Side-chain swaps in a nanobody against a bacterial ubiquitin-like domain

The target is a bacterial ubiquitin-like domain-containing protein, or possibly one domain of it: MSQISVTLVRADTNQEFDVELPDDASIQELLPALVKELGLPLTGPDGNQVAYELSNKRTGREYKEADSLGSAGTKSGDVLLLTSTFVAGARA

The starting binder is a nanobody: QVQLQESGGGLVQAGGSLRLSCAASGRTSSIISMGWFRQAPGKEREFVTAISMRGGSTNYADSVKGRFTISRDNAKNTAYLQMNSLKPEDTAVYYCAGKVVITGELRIKQKYWGQGTQVTVSS

A model of the two together, with the target as the first chain:
């Protein structure tokens, strides 16, 4: 049950957060908690829902929901990119 | 949510002393540790020392043990770094860091940084 220190970067704003995260929690658990606690938007300009994805800059890989930081080989000092997408098919 | 303000940097001759302060403001009740990192030109930021705001335990980089002492004042949410027997190799920008719990259920923590204060040790 260890912690990994990473820099989390919002890709759209380049805003950075230095965080210490558990290496054994799933991305499915971590990502919503990060979105909530860091104050990231849940809706876009048109009212569309925002989906967040997390990737590792060093490895170039996207984390899957069932991954943990540890199982995906995340190392302390890594930069994690948080990207947002808007859900397709939203009303105009 | 937490702001850190360093003070006390400056120019000092080798063998001298300086005392740095780092005052925290904002949501300070969530701070679990405070400490100092430093960065010399062309080098990566390195750990210097930290103190637990809960139990007061301390940790020091080997390069500063016996010369630097960290202390705290919980009532003022302030950490102090006493730097004695300063060497030219101690020249760097010193950054205060604070670690804050942002959600305890997942043990997620965030590190906050001050703006840095220059320490210059002349030979």

All structures and binding effects here are computed, so experiments might tell a different story. Residues are numbered sequentially along each chain, without an antibody scheme.

The target's site combines a strand running from Phe17 to Pro22, a helical face bearing Glu29, Leu30, Ala33, Leu34 and Glu37, and the N-terminal residues Met1 and Gln3. The nanobody engages it mainly through its third complementarity-determining loop, CDR3, where all the swaps lie. Binder Lys109 and Lys111 pair backbone to backbone with the strand, binder Leu106 and Ile108 cover hydrophobic side chains, and framework Trp113 hydrogen-bonds to target Asp18. Each step modifies the best design so far, called the incumbent, and is compared with it.

Step 1. Lys99Arg changes the binder's salt-bridge partner for target Glu20, while Arg107Tyr replaces a residue resting against target Met1. The pair is predicted to diminish binding sharply and is dropped. No reliable binding arrangement emerges. Altered salt-bridge geometry or the loss of a positive charge near an acidic surface could be responsible, but the two cannot be separated.

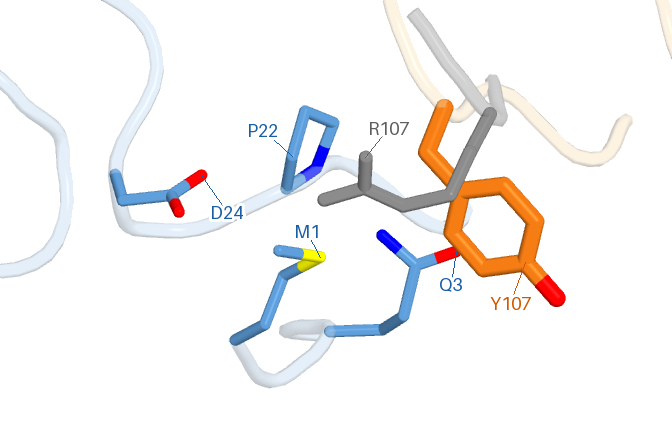
Arg107Tyr is laid onto the earlier pose, with the old side chain gray, the new one orange, and target Met1, Gln3, Pro22 and Asp24 blue. The close-ups each come from a single predicted structure, whose polar contacts are dashed; the discussion ignores those that don't recur across predictions.

Step 2. Ile102Ser and Gln110Gly trim binder residues that touch target Glu37 and Val19, respectively. This variant comes out behind in the prediction and is set aside. Its placement is uncertain, though both swaps remove side-chain surface that plausibly helps seat the loop.

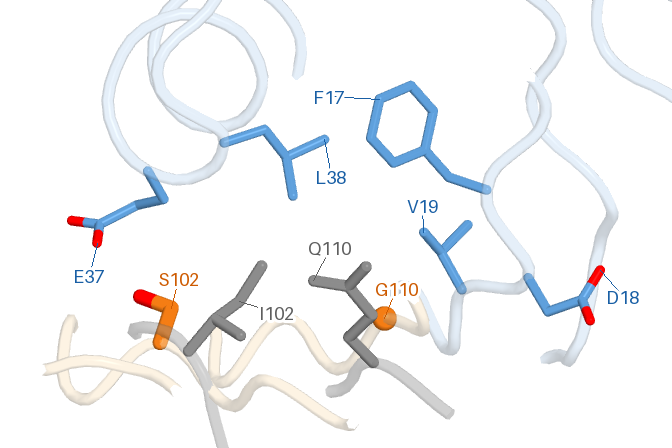
Gln110Gly and Ile102Ser appear with target Phe17, Asp18, Val19, Glu37 and Leu38.

Step 3. Thr103Ile alters a contact with target Glu37, and Lys109Gly replaces a residue that hydrogen-bonds to target Gln3 and the Glu20 backbone. In the prediction, the variant falls far behind the incumbent. It has no dependable pose. Glycine can still form backbone bonds, but its flexibility may loosen the strand pairing; the isoleucine may also contribute.

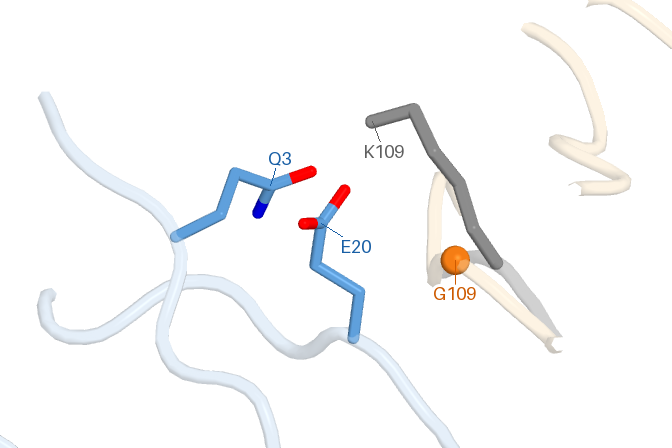
Lys109Gly is overlaid on the earlier pose beside target Gln3 and Glu20.

Step 4. Arg107Lys keeps a positive charge at the binder position that leans on target Met1. Predicted binding is essentially unchanged, so the incumbent stays. The lysine only grazes target Gln3 and Glu20, suggesting that arginine's contact with Met1 is dispensable.

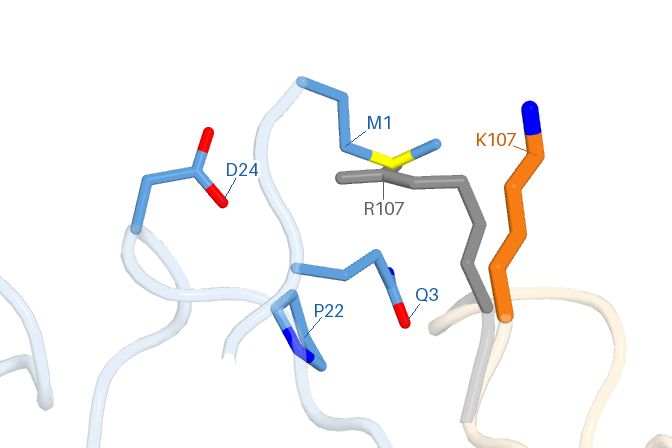
Arg107Lys is shown near target Met1, Gln3, Pro22 and Asp24.

Step 5. Thr103Leu exchanges the small polar residue against target Glu37 for a larger hydrophobic one. The swap is predicted to diminish binding, and threonine stays. The complex is too uncertain for contacts to explain why leucine suits this version of the loop poorly.

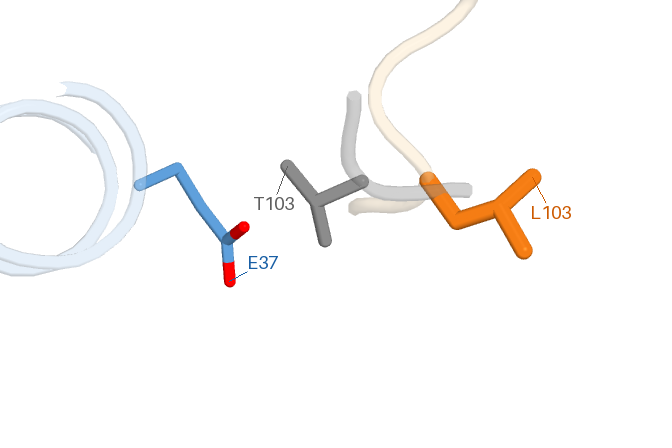
Thr103Leu is superimposed on the earlier pose next to target Glu37.

Step 6. Arg107Lys and Gln110Asn shorten the binder residues touching target Met1 and Val19. Together they come out behind in the prediction and are discarded. No clear pose is found. Since Arg107Lys alone makes little difference, suspicion falls on Asn110, which may be too short to lie against the target strand.

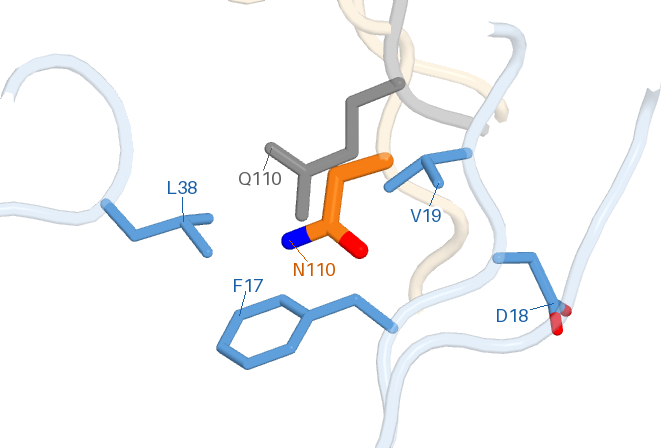
Gln110Asn appears beside target Phe17, Asp18, Val19 and Leu38.

Step 7. Arg107Tyr and Gln110Glu change the same binder contacts with target Met1 and Val19. The prediction is for diminished binding, leaving the incumbent in place. New contacts cannot be assigned, but both swaps make the loop more negative, which may be unwelcome so close to target Asp18 and Glu20.

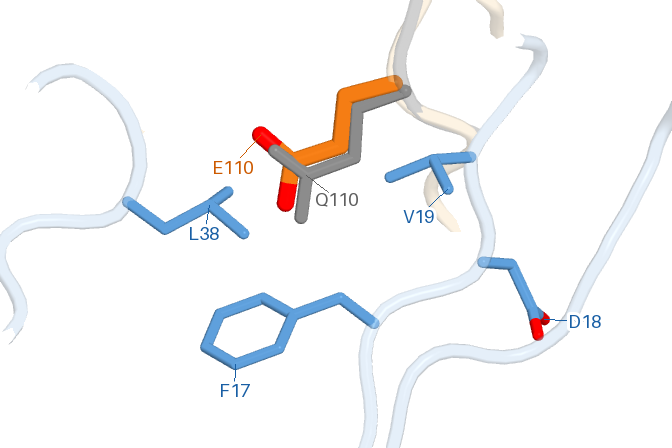
Gln110Glu is laid onto the earlier pose with target Phe17, Asp18, Val19 and Leu38.

Step 8. Lys99Thr puts a short, neutral side chain where lysine lies against target Glu20 and pairs with its charge. The variant comes out behind in the prediction and is not kept. It lacks a well-defined pose, consistent with the salt bridge helping to hold this orientation.

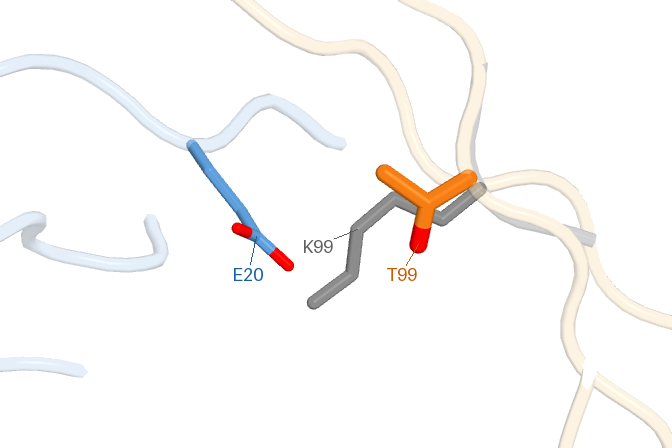
Lys99Thr is shown with target Glu20.

Step 9. Thr103Lys changes the binder's contact with target Glu37, and Leu106Tyr enlarges a residue lying on target Glu29 and Leu30. The prediction is roughly a tie, so the incumbent holds. The pose shifts: binder Tyr106 makes a backbone bond with target Glu20 and spreads across Leu21, Pro22 and the helix, while binder Lys103 finds no lasting partner. Binder Lys99 switches its salt bridge to target Asp18, and binder Ile108 leaves target Leu21 and Leu30. Gains and losses appear to cancel.

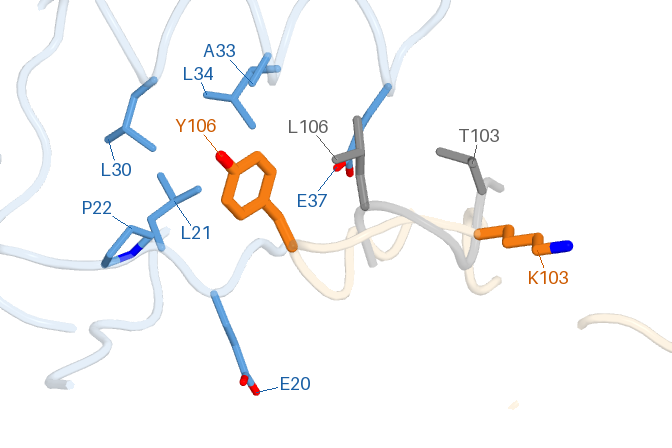
Leu106Tyr and Thr103Lys are shown with the old binder laid onto the new pose, near target Glu20, Leu21, Pro22, Leu30 and Glu37.

Step 10. Lys99Tyr replaces the salt bridge to target Glu20 with an uncharged aromatic side chain. Predicted binding stays about level, and lysine is retained. The nanobody adopts a different pose in which its Tyr99 merely brushes target Asp18. That rearrangement may compensate for the missing charge pair, so the tie says little about tyrosine's fit in the original pose.

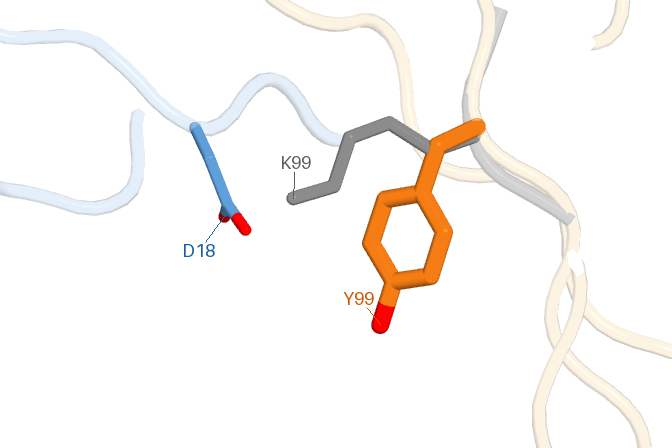
Lys99Tyr appears near target Asp18, with the old binder overlaid on the new pose.

Step 11. Gln110Arg lengthens the binder residue on target Val19 and gives it a positive charge. This swap is predicted to boost binding, and the variant becomes the incumbent. Arg110 covers target Phe17 as well as Val19. Extra reach and a charge suited to the acidic strand are likely reasons, in keeping with the setbacks for variants carrying glycine, asparagine or glutamate here.

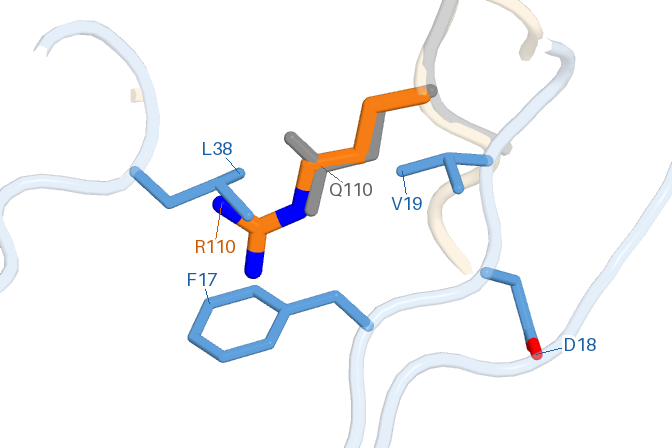
Gln110Arg is shown alongside target Phe17, Asp18, Val19 and Leu38.

Step 12. Ile102Arg replaces a hydrophobic contact with target Glu37, and Lys111Asn changes the residue whose backbone pairs with target Asp18. A large predicted loss of binding rules out the pair. The nanobody cannot be placed with confidence. Arginine might crowd the helix despite its complementary charge, or asparagine might favor the strand shape less; neither swap is tested alone.

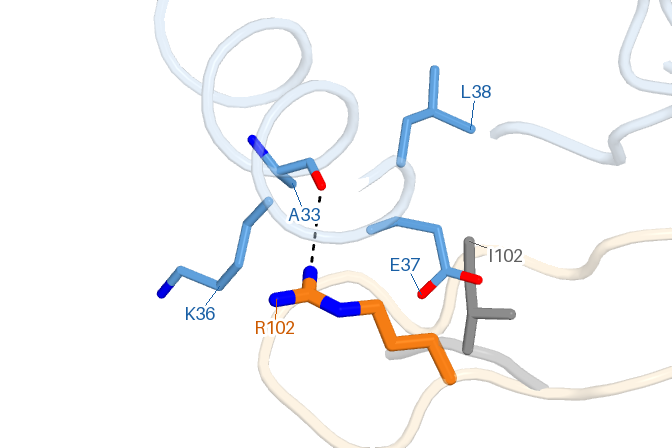
Ile102Arg appears with target Ala33, Lys36, Glu37 and Leu38.

Step 13. Thr103Leu again replaces the threonine against target Glu37, now in a binder carrying Arg110. It comes out ahead in the prediction and joins the incumbent. Leu103 keeps the Glu37 contact, and binder Arg107 gains a backbone hydrogen bond to target Gln3. Only position 110 differs from step 5, so Arg110 may steady the loop enough for leucine to pack usefully. A swap's value can depend on the rest of the sequence.

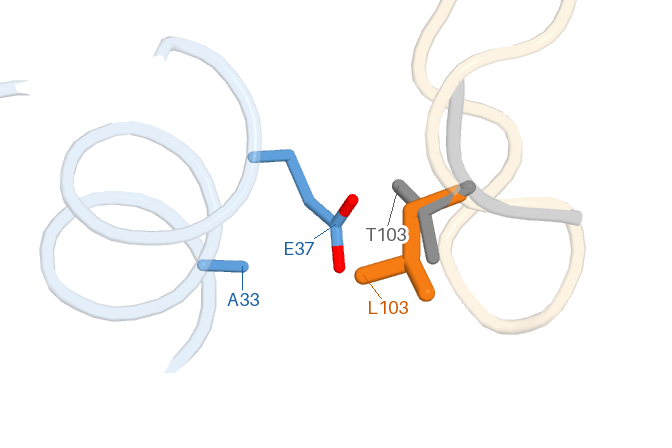
Thr103Leu is shown beside target Ala33 and Glu37.

Step 14. Val101Leu enlarges a binder residue with no persistent target contact, while Arg107Pro replaces one that touches target Met1 and bonds through its backbone to Gln3. The combination is predicted to diminish binding and is left behind. Leu101 still has no steady partner, and Pro107 keeps both interactions. Binder Leu106 gains target Ala25 and Leu30, but binder Leu103 loses target Glu37, and binder Ile108 trades target Leu30 for Ala33. This repacking may be a poor exchange.

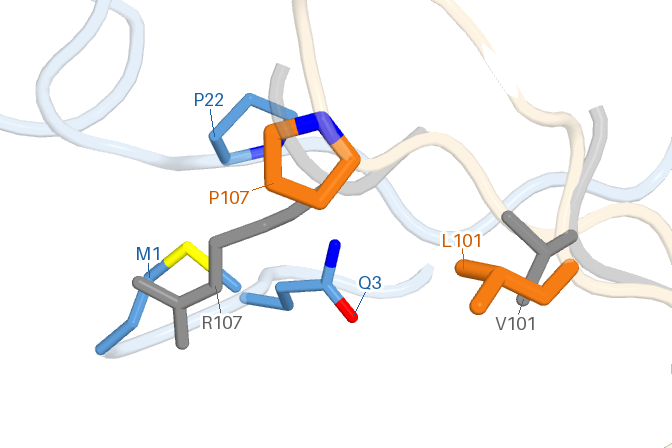
Arg107Pro and Val101Leu appear with target Met1, Gln3 and Pro22.

Step 15. Arg107Pro is made alone, at the binder position contacting target Met1 and Gln3. It too comes out behind in the prediction, so the incumbent stands. Proline keeps those contacts and adds target Pro22, yet binder Leu103 and Ile108 again lose target Glu37 and Leu30, respectively. Proline's constrained backbone thus seems sufficient to disturb packing along the helix, without Val101Leu.

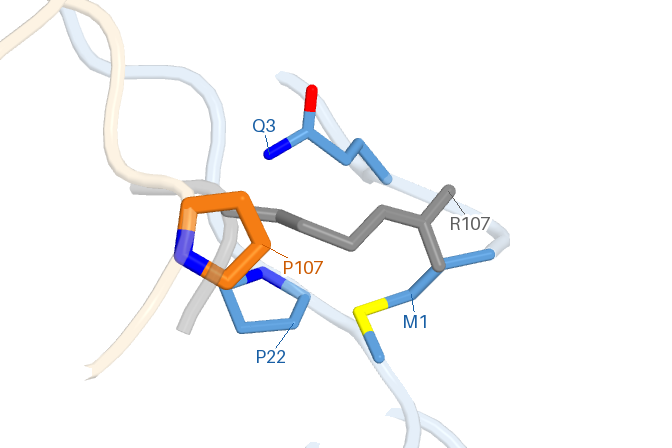
Arg107Pro is shown near target Met1, Gln3 and Pro22.

Step 16. Gly104Glu, at a binder position with no stable target contact, accompanies Arg107Pro at the contact with target Met1 and Gln3. The pair is predicted to boost binding, and both swaps are carried forward. Pro107 rests on Gln3 and keeps its backbone bond there, binder Leu106 gains target Pro22 and Leu30, and the losses of step 15 do not recur. Comparison with that step credits Gly104Glu, at least alongside proline. Glu104 makes no steady contact itself, so it may act by shaping the loop.

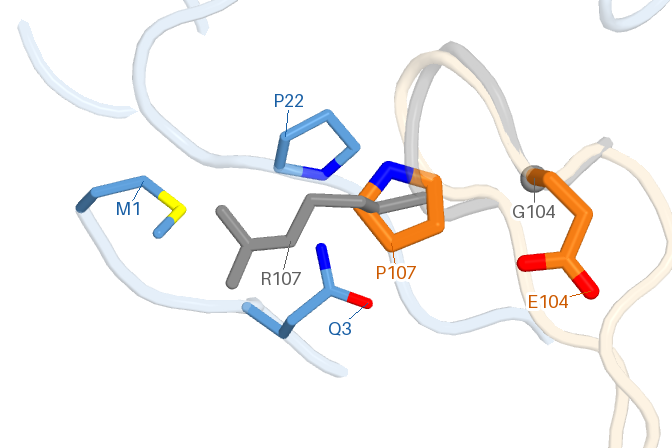
Arg107Pro and Gly104Glu appear with target Met1, Gln3 and Pro22.

Step 17. Ile108Pro replaces the binder side chain nestled among target Leu21, Ala33 and Leu34. The variant comes out far behind in the prediction, and isoleucine stays. No trustworthy pose remains. Proline probably both sacrifices hydrophobic packing and distorts the backbone just before it pairs with the target strand.

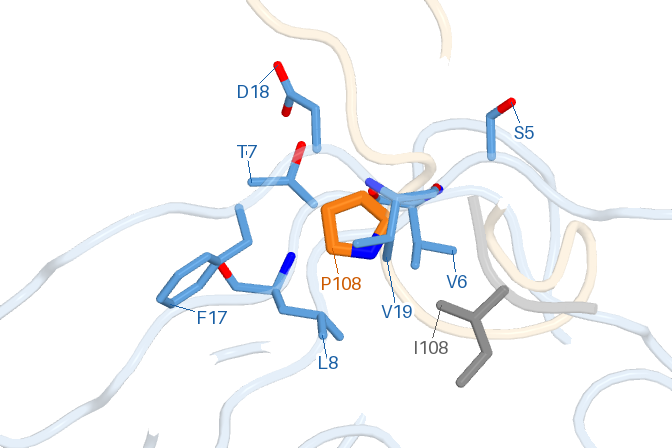
Ile108Pro is laid onto the earlier pose, with target Ser5 to Leu8 and Phe17 to Val19.

Step 18. Leu103Asn makes the residue against target Glu37 polar, and Lys111Thr changes the backbone partner of target Asp18. The prediction puts this pair ahead, making it the incumbent. Asn103 both touches Glu37 and hydrogen-bonds to it, and Thr111 preserves the backbone pairing, although binder Pro107 no longer rests on target Gln3. The new hydrogen bond and threonine's preference for strands could each help, but their shares are unknown.

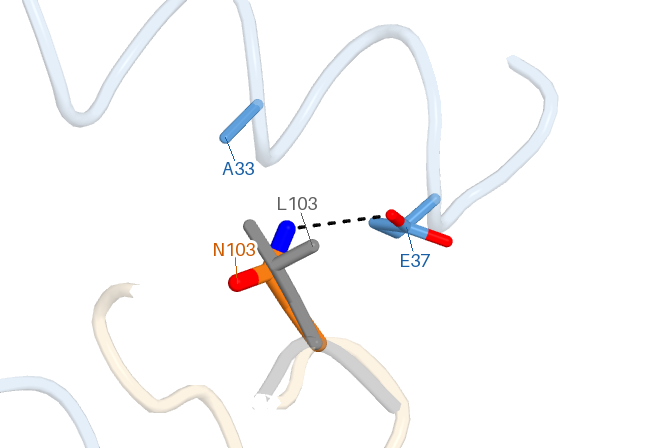
Leu103Asn is shown beside target Ala33 and Glu37.

The best design overall carries Thr103Asn, Gly104Glu, Arg107Pro, Gln110Arg and Lys111Thr, and comes out far ahead of the start in the prediction: QVQLQESGGGLVQAGGSLRLSCAASGRTSSIISMGWFRQAPGKEREFVTAISMRGGSTNYADSVKGRFTISRDNAKNTAYLQMNSLKPEDTAVYYCAGKVVINEELPIKRTYWGQGTQVTVSS

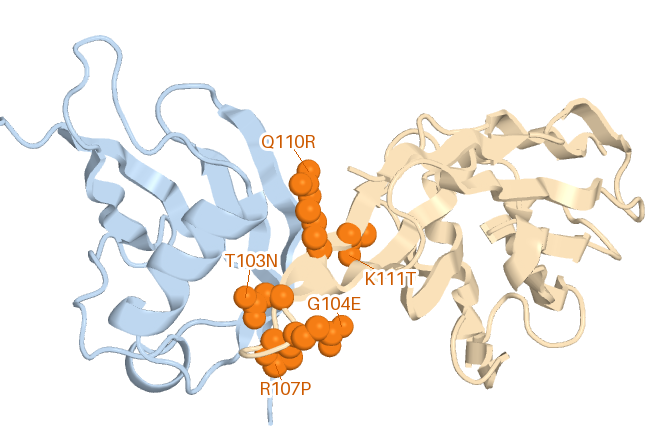
The whole final complex shows the target in pale blue and the binder in pale orange, with side chains that differ from the start as orange spheres.

For this target, the predictions favor a binder that pairs with the exposed strand while covering the hydrophobic surface between strand and helix. Binder positions 109 and 111 supply backbone bonds to target Glu20 and Asp18, supported by hydrogen bonds from binder Lys109 to target Gln3 and from binder Trp113 to target Asp18. Aliphatic side chains at binder 106 and 108 cover target Leu21, Pro22, Leu30, Ala33 and Leu34.

Around that core, the predictions favor lysine at binder 99 for target Glu20, and a long, positive side chain at binder 110 over target Phe17 and Val19. Target Glu37 is met by isoleucine at binder 102 and a hydrogen-bonding asparagine at 103, though the preference at 103 depends on context. Proline at binder 107 is favored only in the company of Glu104.

The clearest things to avoid in the binder are proline at 108 and a short, neutral residue such as threonine at 99. Paired swaps also cast doubt on glycine at 109, short or acidic residues at 110, and polar or charged replacements at 102.